Student: The target is a putative anti-sigma B factor antagonist from Pseudoalteromonas, possibly just one domain, and the binder is an antibody Fv.

Target: MTQLNFEQGAPDEFVLSGELSHETVAAIEFSKKFKLNDVNRIIFDLSAISRVDTAGLAWLIHTLSELQQQEIHLTLRNVPEQLQKLMQLVQVSQLFE

Starting design: VH: QVQLVQSGAEVKKPGSSVKVSCKASGGSFSFNEFSWVRQAPGQGLEWMGWIDPYDGETNYAQKFQGRVIITADESSNTAYMELNSLKSEDTAVYYCAKRVGLFLFSGSNIELDYGAIWGQGTMVTVSS VL: DIVLTQTPLSLPVSLGDQASISCRSSQSLLSPNGRNNLHWYLQKPGQSPKLLIYKASNRVSGVPDRFSGSGSGTDFTLKISRVEAEDLGVYFCSQDRVYSPWTFGAGTKLELK

Folding the sequences together gives this model.
Amino acid sequence: MTQLNFEQGAPDEFVLSGELSHETVAAIEFSKKFKLNDVNRIIFDLSAISRVDTAGLAWLIHTLSELQQQEIHLTLRNVPEQLQKLMQLVQVSQLFE
Amino acid sequence: QVQLVQSGAEVKKPGSSVKVSCKASGGSFSFNEFSWVRQAPGQGLEWMGWIDPYDGETNYAQKFQGRVIITADESSNTAYMELNSLKSEDTAVYYCAKRVGLFLFSGSNIELDYGAIWGQGTMVTVSS
Amino acid sequence: DIVLTQTPLSLPVSLGDQASISCRSSQSLLSPNGRNNLHWYLQKPGQSPKLLIYKASNRVSGVPDRFSGSGSGTDFTLKISRVEAEDLGVYFCSQDRVYSPWTFGAGTKLELK
Repeated sequence: MTQLNFEQGAPDEFVLSGELSHETVAAIEFSKKFKLNDVNRIIFDLSAISRVDTAGLAWLIHTLSELQQQEIHLTLRNVPEQLQKLMQLVQVSQLFE
Repeated sequence: QVQLVQSGAEVKKPGSSVKVSCKASGGSFSFNEFSWVRQAPGQGLEWMGWIDPYDGETNYAQKFQGRVIITADESSNTAYMELNSLKSEDTAVYYCAKRVGLFLFSGSNIELDYGAIWGQGTMVTVSS
Repeated sequence: DIVLTQTPLSLPVSLGDQASISCRSSQSLLSPNGRNNLHWYLQKPGQSPKLLIYKASNRVSGVPDRFSGSGSGTDFTLKISRVEAEDLGVYFCSQDRVYSPWTFGAGTKLELK
């Protein structure tokens, strides 16, 4: 089933499951789905994510933007290898010479 | 990695307008805002405004309100800055800067943050 | 607007010297999440600014460990433990606190004696 689901454990911890992809992320505004009062940091646990693509990564970066407007920091836990590789490909690096 | 390439240098007369382009490559254009920042010769950096290409929302520095128009074209991955009613004091290098994600890796955990990357700059000279 | 005051404005050095640059903010840059919205850029001659340090103390990938940032709230410092020729240029601090215009320090020119 092509979905992205959020399960909130603690007020600042969410387990994401399903797919983090162009098929699932287009209509999701995380900060609008959940009340985020009284938290300064949120954890996304990605251990149950089965597939990722570049649209999923772009969505995570957009979600960080939304959260930082509320002065909330975002930490990812248990990041799938495929997503780590995508992040490394786009990571800013300064060639210092 | 995301790269920003700006249009070439321009020489303009007072009272005219200039439109500088900034093409993004190597990443998603539609997320993370673009800012325009200028640097007059021998001077510091002066933020002009930003656009969020996701929804087209803009915010302009008070000094430039009414003279600057910032736009984005998703189909060409290009942001634009237009400055109207040019004066000699508008002579500067104009930079675009894009907010980008920064990733701090710690095993399978990642801290997400922002940085900015900058285009190469566009010299705009306003003289009679 | 949040004003960033850098000192010194000019820093003449010999290669191998330690360099220290101060940035003071007119308002606290410490957010409730415990992170400081203060960043350091280097603009080498003829180049655009490049991010070195974000959130006061975090080096961007590829930035040598001779660069370190410190401070919190209103007072911040950038240190270079041993200046090399590639470090010459103008250093800017910058802040991007929510609900404020993006602003920059006036810059510190690191140059040879």

How does it sit?

Tutor: Every structure and binding effect here is predicted, and none is measured. Numbering runs sequentially along each chain; binder residues carry HC (heavy) or LC (light), and bare ones are the target's. The long CDR-H3 pairs backbone to backbone with L74, L76, N78 and V79 and rests against neighbouring helices. The LC loops meet Q69, E71 and H73, while its framework reaches F96.

Student: LC R97 forms a salt bridge with E71. Does LC R97Q improve predicted affinity?

Tutor: No, it drops sharply, and no reliable pose emerges. Neutral glutamine cannot keep the charge pairing, which probably matters.

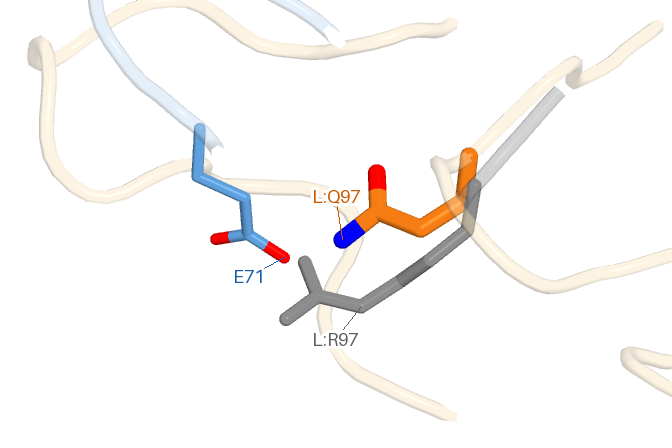
LC R97Q beside target E71, with the old side chain gray, the new one orange and target residues blue. The close-ups each come from a single predicted structure, whose polar contacts are dashed; the text follows the consensus of the predictions, so the two can differ.

Student: LC P32 rests against E71. Is LC P32S a stronger or weaker binder than the baseline?

Tutor: Much weaker, by prediction, with its placement uncertain. Proline's rigid ring may hold CDR-L1 in shape.

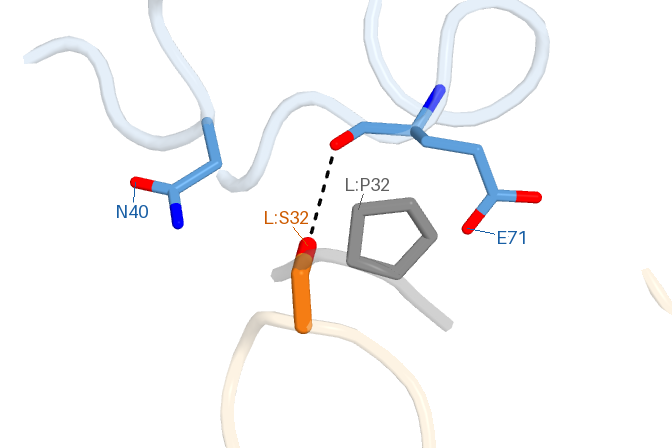
LC P32S with target N40 and E71.

Student: LC N33 touches N40 and H73 and hydrogen-bonds to the E71 backbone. Is LC N33E neutral?

Tutor: No, it's predicted to be very detrimental, leaving no trustworthy pose. Glutamate lacks asparagine's hydrogen-bond donor and may repel E71.

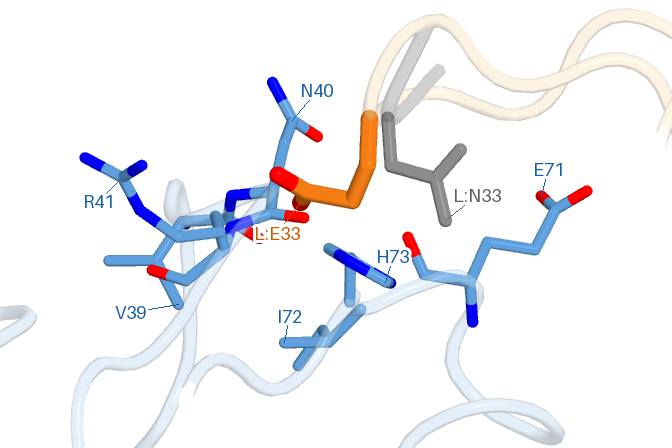
LC N33E, laid onto the earlier design's pose, with target N40, E71 and H73.

Student: HC S108 pairs with the N78 and V79 backbone, HC N109 touches R77 and bonds to N78, and LC V98 meets Q69. Does HC S108N+N109D with LC V98I hurt or help?

Tutor: It hurts predicted binding. Those contacts persist, HC N108 adds a hydrogen bond to Q84, and LC I98 reaches E71, so the contacts don't explain the loss.

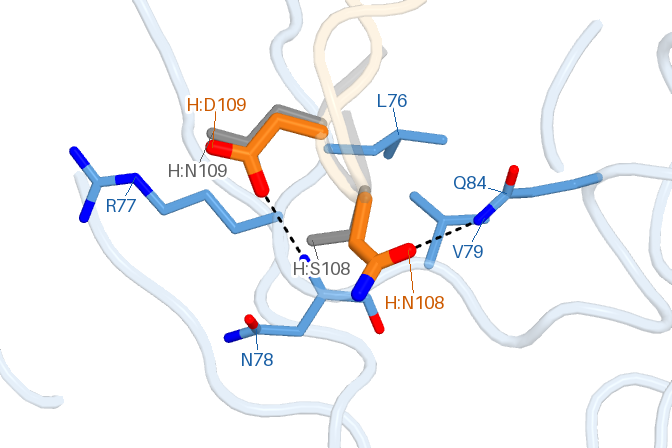
HC S108N+N109D with target R77, N78, V79 and Q84.

Student: HC N32 grazes I61, HC Y54 lies against H62, and HC G107 brushes Q84. Is binding enhanced by HC N32G+Y54H+G107N?

Tutor: No, it's predicted to be greatly diminished, with no dependable pose. Swapping glycines in and out could disturb the loops, but no single change can be blamed.

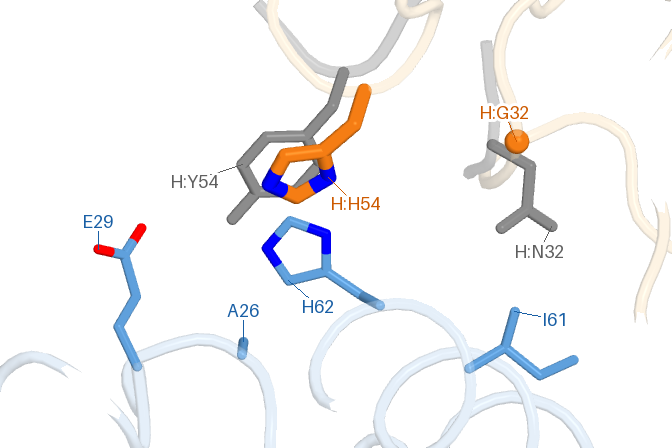
HC N32G+Y54H with target A26, E29, I61 and H62.

Student: HC G101 only skims I61, Q91 and V92, while HC S108 and N109 sit along R77 to V79. Might HC G101P+S108N+N109D bind more poorly?

Tutor: No, it should bind better, and it becomes the baseline. HC P101 nestles against I61 and Q94, and HC N108 again bonds to Q84. Proline may stiffen the loop, but the earlier trial with the other two changes also included LC V98I, so its contribution isn't isolated.

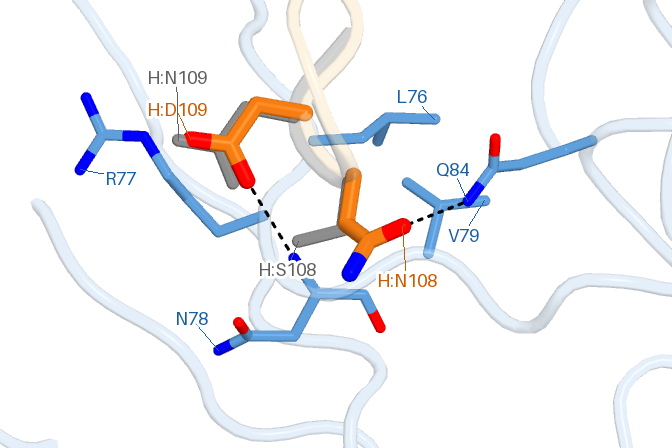
HC S108N+N109D with target L76, R77, N78, V79 and Q84.

Student: HC F103 contacts I61, M87, V90 and Q91. Does HC F103L improve affinity?

Tutor: No, predicted affinity falls steeply. Leucine reaches only M87 and Q91, the backbone bond to Q91 goes, and HC L112 loses its pairing with L74. The larger ring seems to anchor the loop between helices.

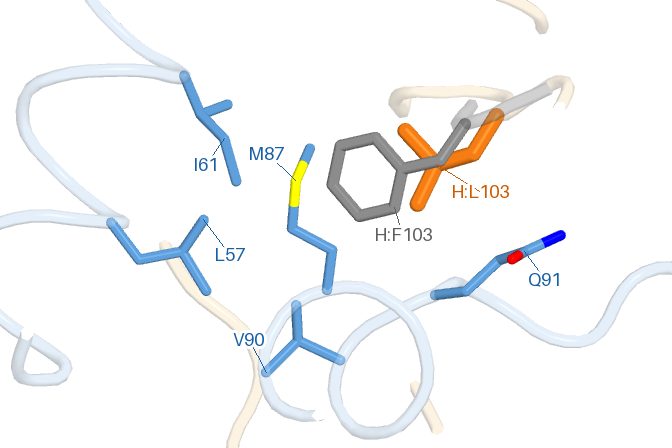
HC F103L with target L57, I61, M87, V90 and Q91.

Student: HC E33 grazes Q69, HC E111 hydrogen-bonds to H73 and T75, and HC Y114 bonds to I61 and lies along L64, S65 and Q68. Is HC E33P+E111L+Y114R stronger or weaker?

Tutor: Far weaker in the prediction, without a credible pose. Lost hydrogen bonds, lost aromatic packing or a constrained backbone could each contribute.

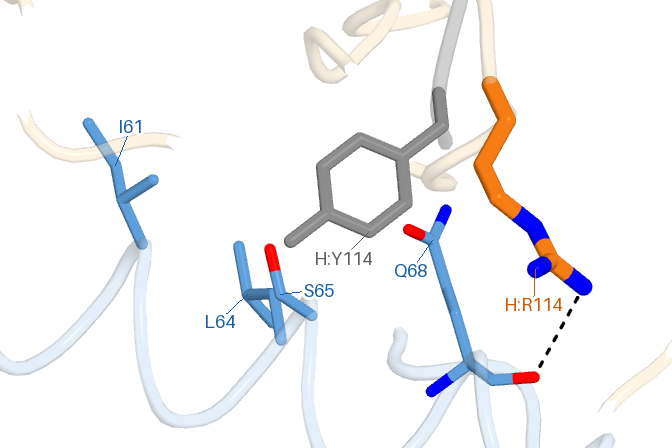
HC Y114R with target I61, L64, S65 and Q68.

Student: LC S100 makes no lasting target contact. Is LC S100G neutral?

Tutor: No, it's predicted to be beneficial and is carried forward. Glycine makes no lasting contact either, but HC F31 takes over L64 and S65 from HC Y114. Any effect is presumably indirect, perhaps through loop flexibility.

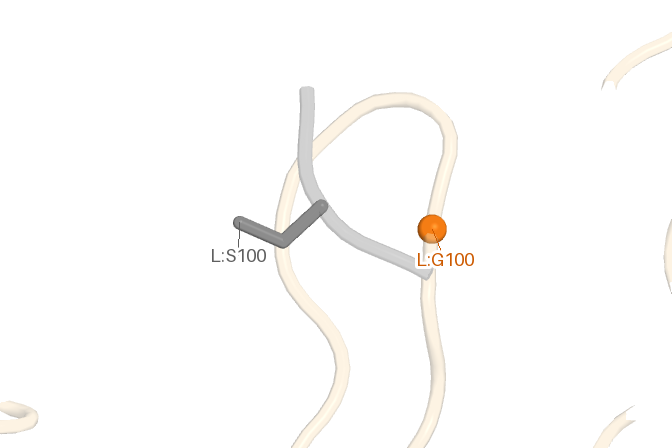
LC S100G, with no target residue close enough to draw.

Student: HC F31 now covers I61, L64 and S65. Does HC F31L hurt or help?

Tutor: It hurts badly, by prediction. Leucine leaves all three for H62, suggesting that this helix face needs a broad ring.

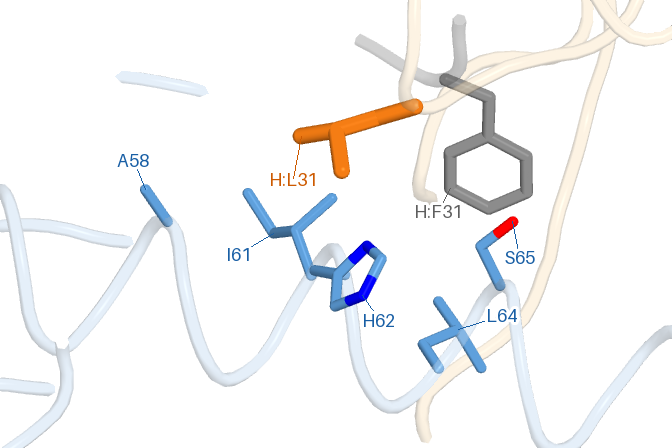
HC F31L with target I61, H62, L64 and S65.

Student: LC S61 touches Q91. Is binding enhanced by LC S61N?

Tutor: No, predicted binding is essentially unaltered, and the baseline stays. Asparagine merely brushes Q91, V92, S93 and L95, so either small polar residue seems tolerable.

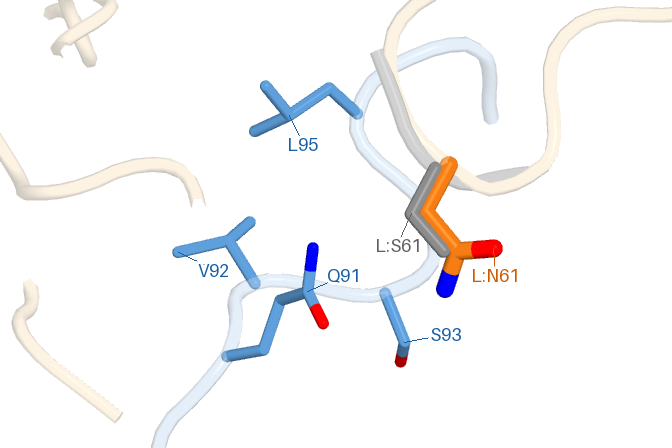
LC S61N with target Q91, V92, S93 and L95.

Student: HC F105 lies against M87 and Q88. Might HC F105N bind more poorly?

Tutor: Yes, much poorer binding is expected. Asparagine holds no stable contact, the binder shifts, and HC F31 leaves L64 and S65. A small amide probably cannot replace a ring over greasy methionine.

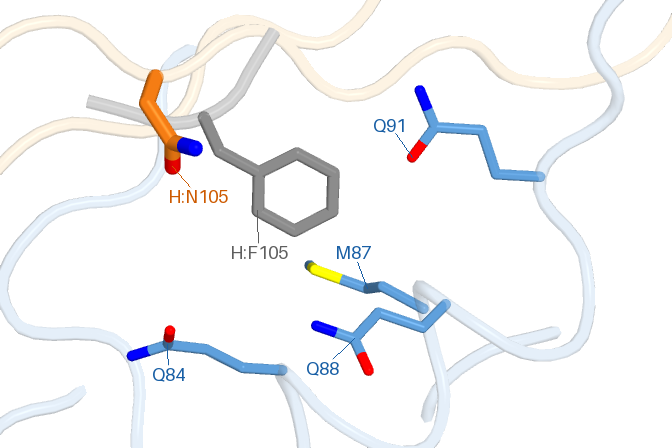
HC F105N with target Q84, M87, Q88 and Q91.

Student: HC D109 touches R77 and hydrogen-bonds to the N78 backbone. Does HC D109Y improve affinity?

Tutor: No, predicted affinity drops. Tyrosine meets T75 and R77 but loses that bond, and the pose moves, taking HC F29 off L57, A58 and I61. A compact polar residue, aspartate or the original asparagine, likely fits better.

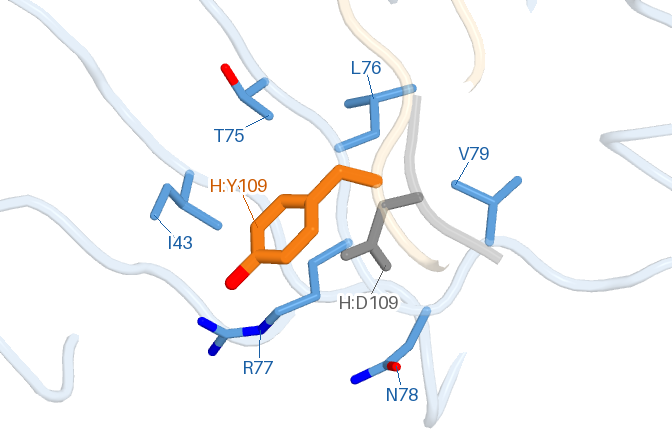
HC D109Y with target T75, R77 and N78.

Student: Back to LC S61, beside Q91: is LC S61P stronger or weaker?

Tutor: Weaker, as modelled. Proline reaches L95 and F96, but HC F31 loses L64 and S65. Unlike serine or asparagine, it restricts the backbone, which may unsettle the fit.

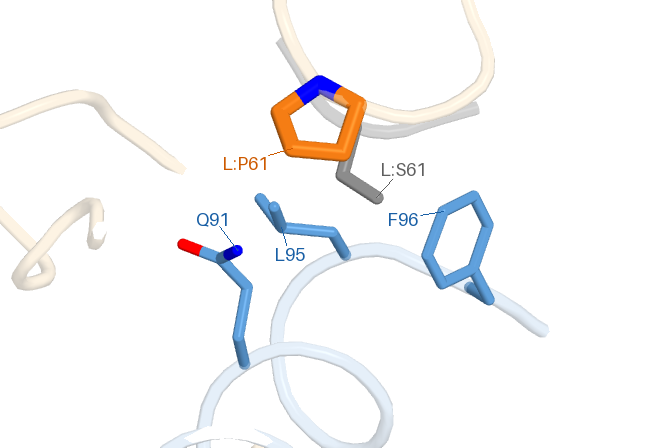
LC S61P with target Q91, L95 and F96.

Student: HC D113 skims L64, Q68 and H73, LC R35 rests on H73, and LC Y99 touches and hydrogen-bonds to Q69. Is HC D113S with LC R35K+Y99S neutral?

Tutor: No, it's predicted to be highly detrimental. The first two positions lose touch, LC S99 meets Q69 without the bond, and the binder repositions. Shorter side chains may fall short, though their separate effects are unknown.

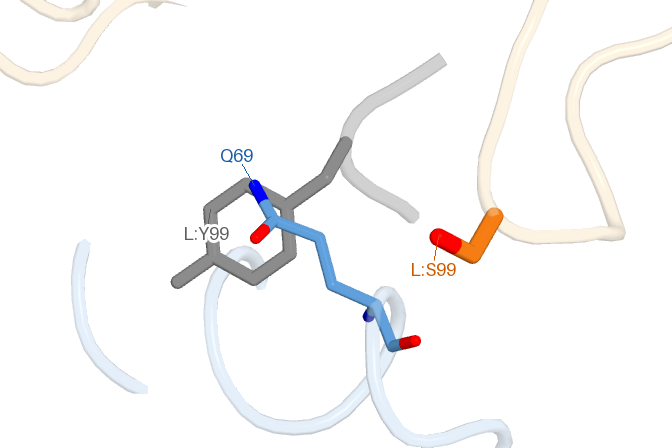
LC Y99S with target Q69, the old binder laid onto the new pose.

Student: HC L104 has no persistent target contact. Does HC L104K hurt or help?

Tutor: It helps predicted binding and is kept. Lysine has no persistent contact either, and HC E111 loses T75, so the contacts don't explain the gain. Perhaps a charged residue suits an exposed position better.

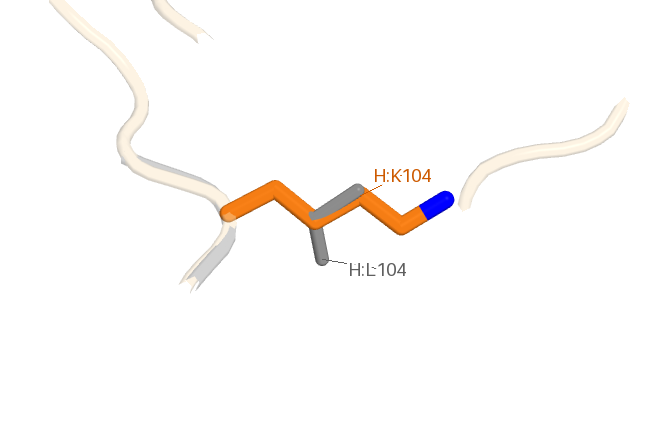
HC L104K, with no target residue near enough to show.

Student: Which design is best overall?

Tutor: That one, carrying HC G101P+L104K+S108N+N109D and LC S100G. It is predicted to bind far better than the start, with a confidently modelled interface in which HC D109 forms a salt bridge with R77.

Final design: VH: QVQLVQSGAEVKKPGSSVKVSCKASGGSFSFNEFSWVRQAPGQGLEWMGWIDPYDGETNYAQKFQGRVIITADESSNTAYMELNSLKSEDTAVYYCAKRVPLFKFSGNDIELDYGAIWGQGTMVTVSS VL: DIVLTQTPLSLPVSLGDQASISCRSSQSLLSPNGRNNLHWYLQKPGQSPKLLIYKASNRVSGVPDRFSGSGSGTDFTLKISRVEAEDLGVYFCSQDRVYGPWTFGAGTKLELK

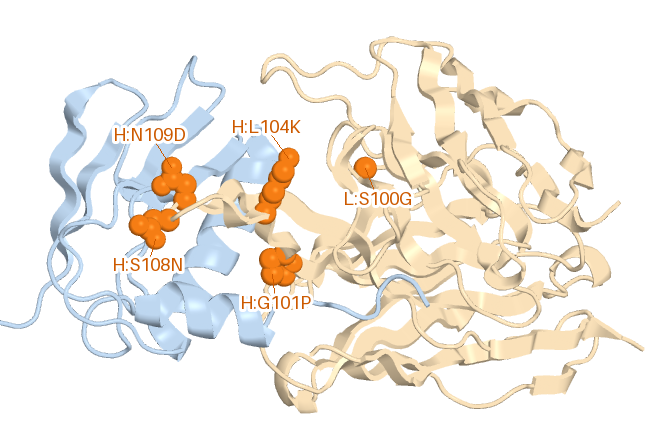
The whole final complex, target pale blue and binder pale orange, with side chains that differ from the start as orange spheres.

Student: So what does this target want?

Tutor: The predictions favor aromatic rings on its helices: HC F31 over I61, L64 and S65, and HC F103 and F105 around M87. HC F29 also covers L57 to I61, though it was never varied. They favor a loop paired with the backbone from L74 to V79, with hydrophobic HC I110 and L112, also unvaried, and compact polar HC N108 and D109 facing Q84 and R77. Near E71, they favor keeping LC P32, N33 and R97, although the last two-way charge pairing, LC R97 with E71, is not seen in the final model. Away from the interface, they favor HC K104 and LC G100.

They disfavor shrinking the three tested phenylalanines, acid at LC 33, a bulky ring at HC 109 and proline at LC 61.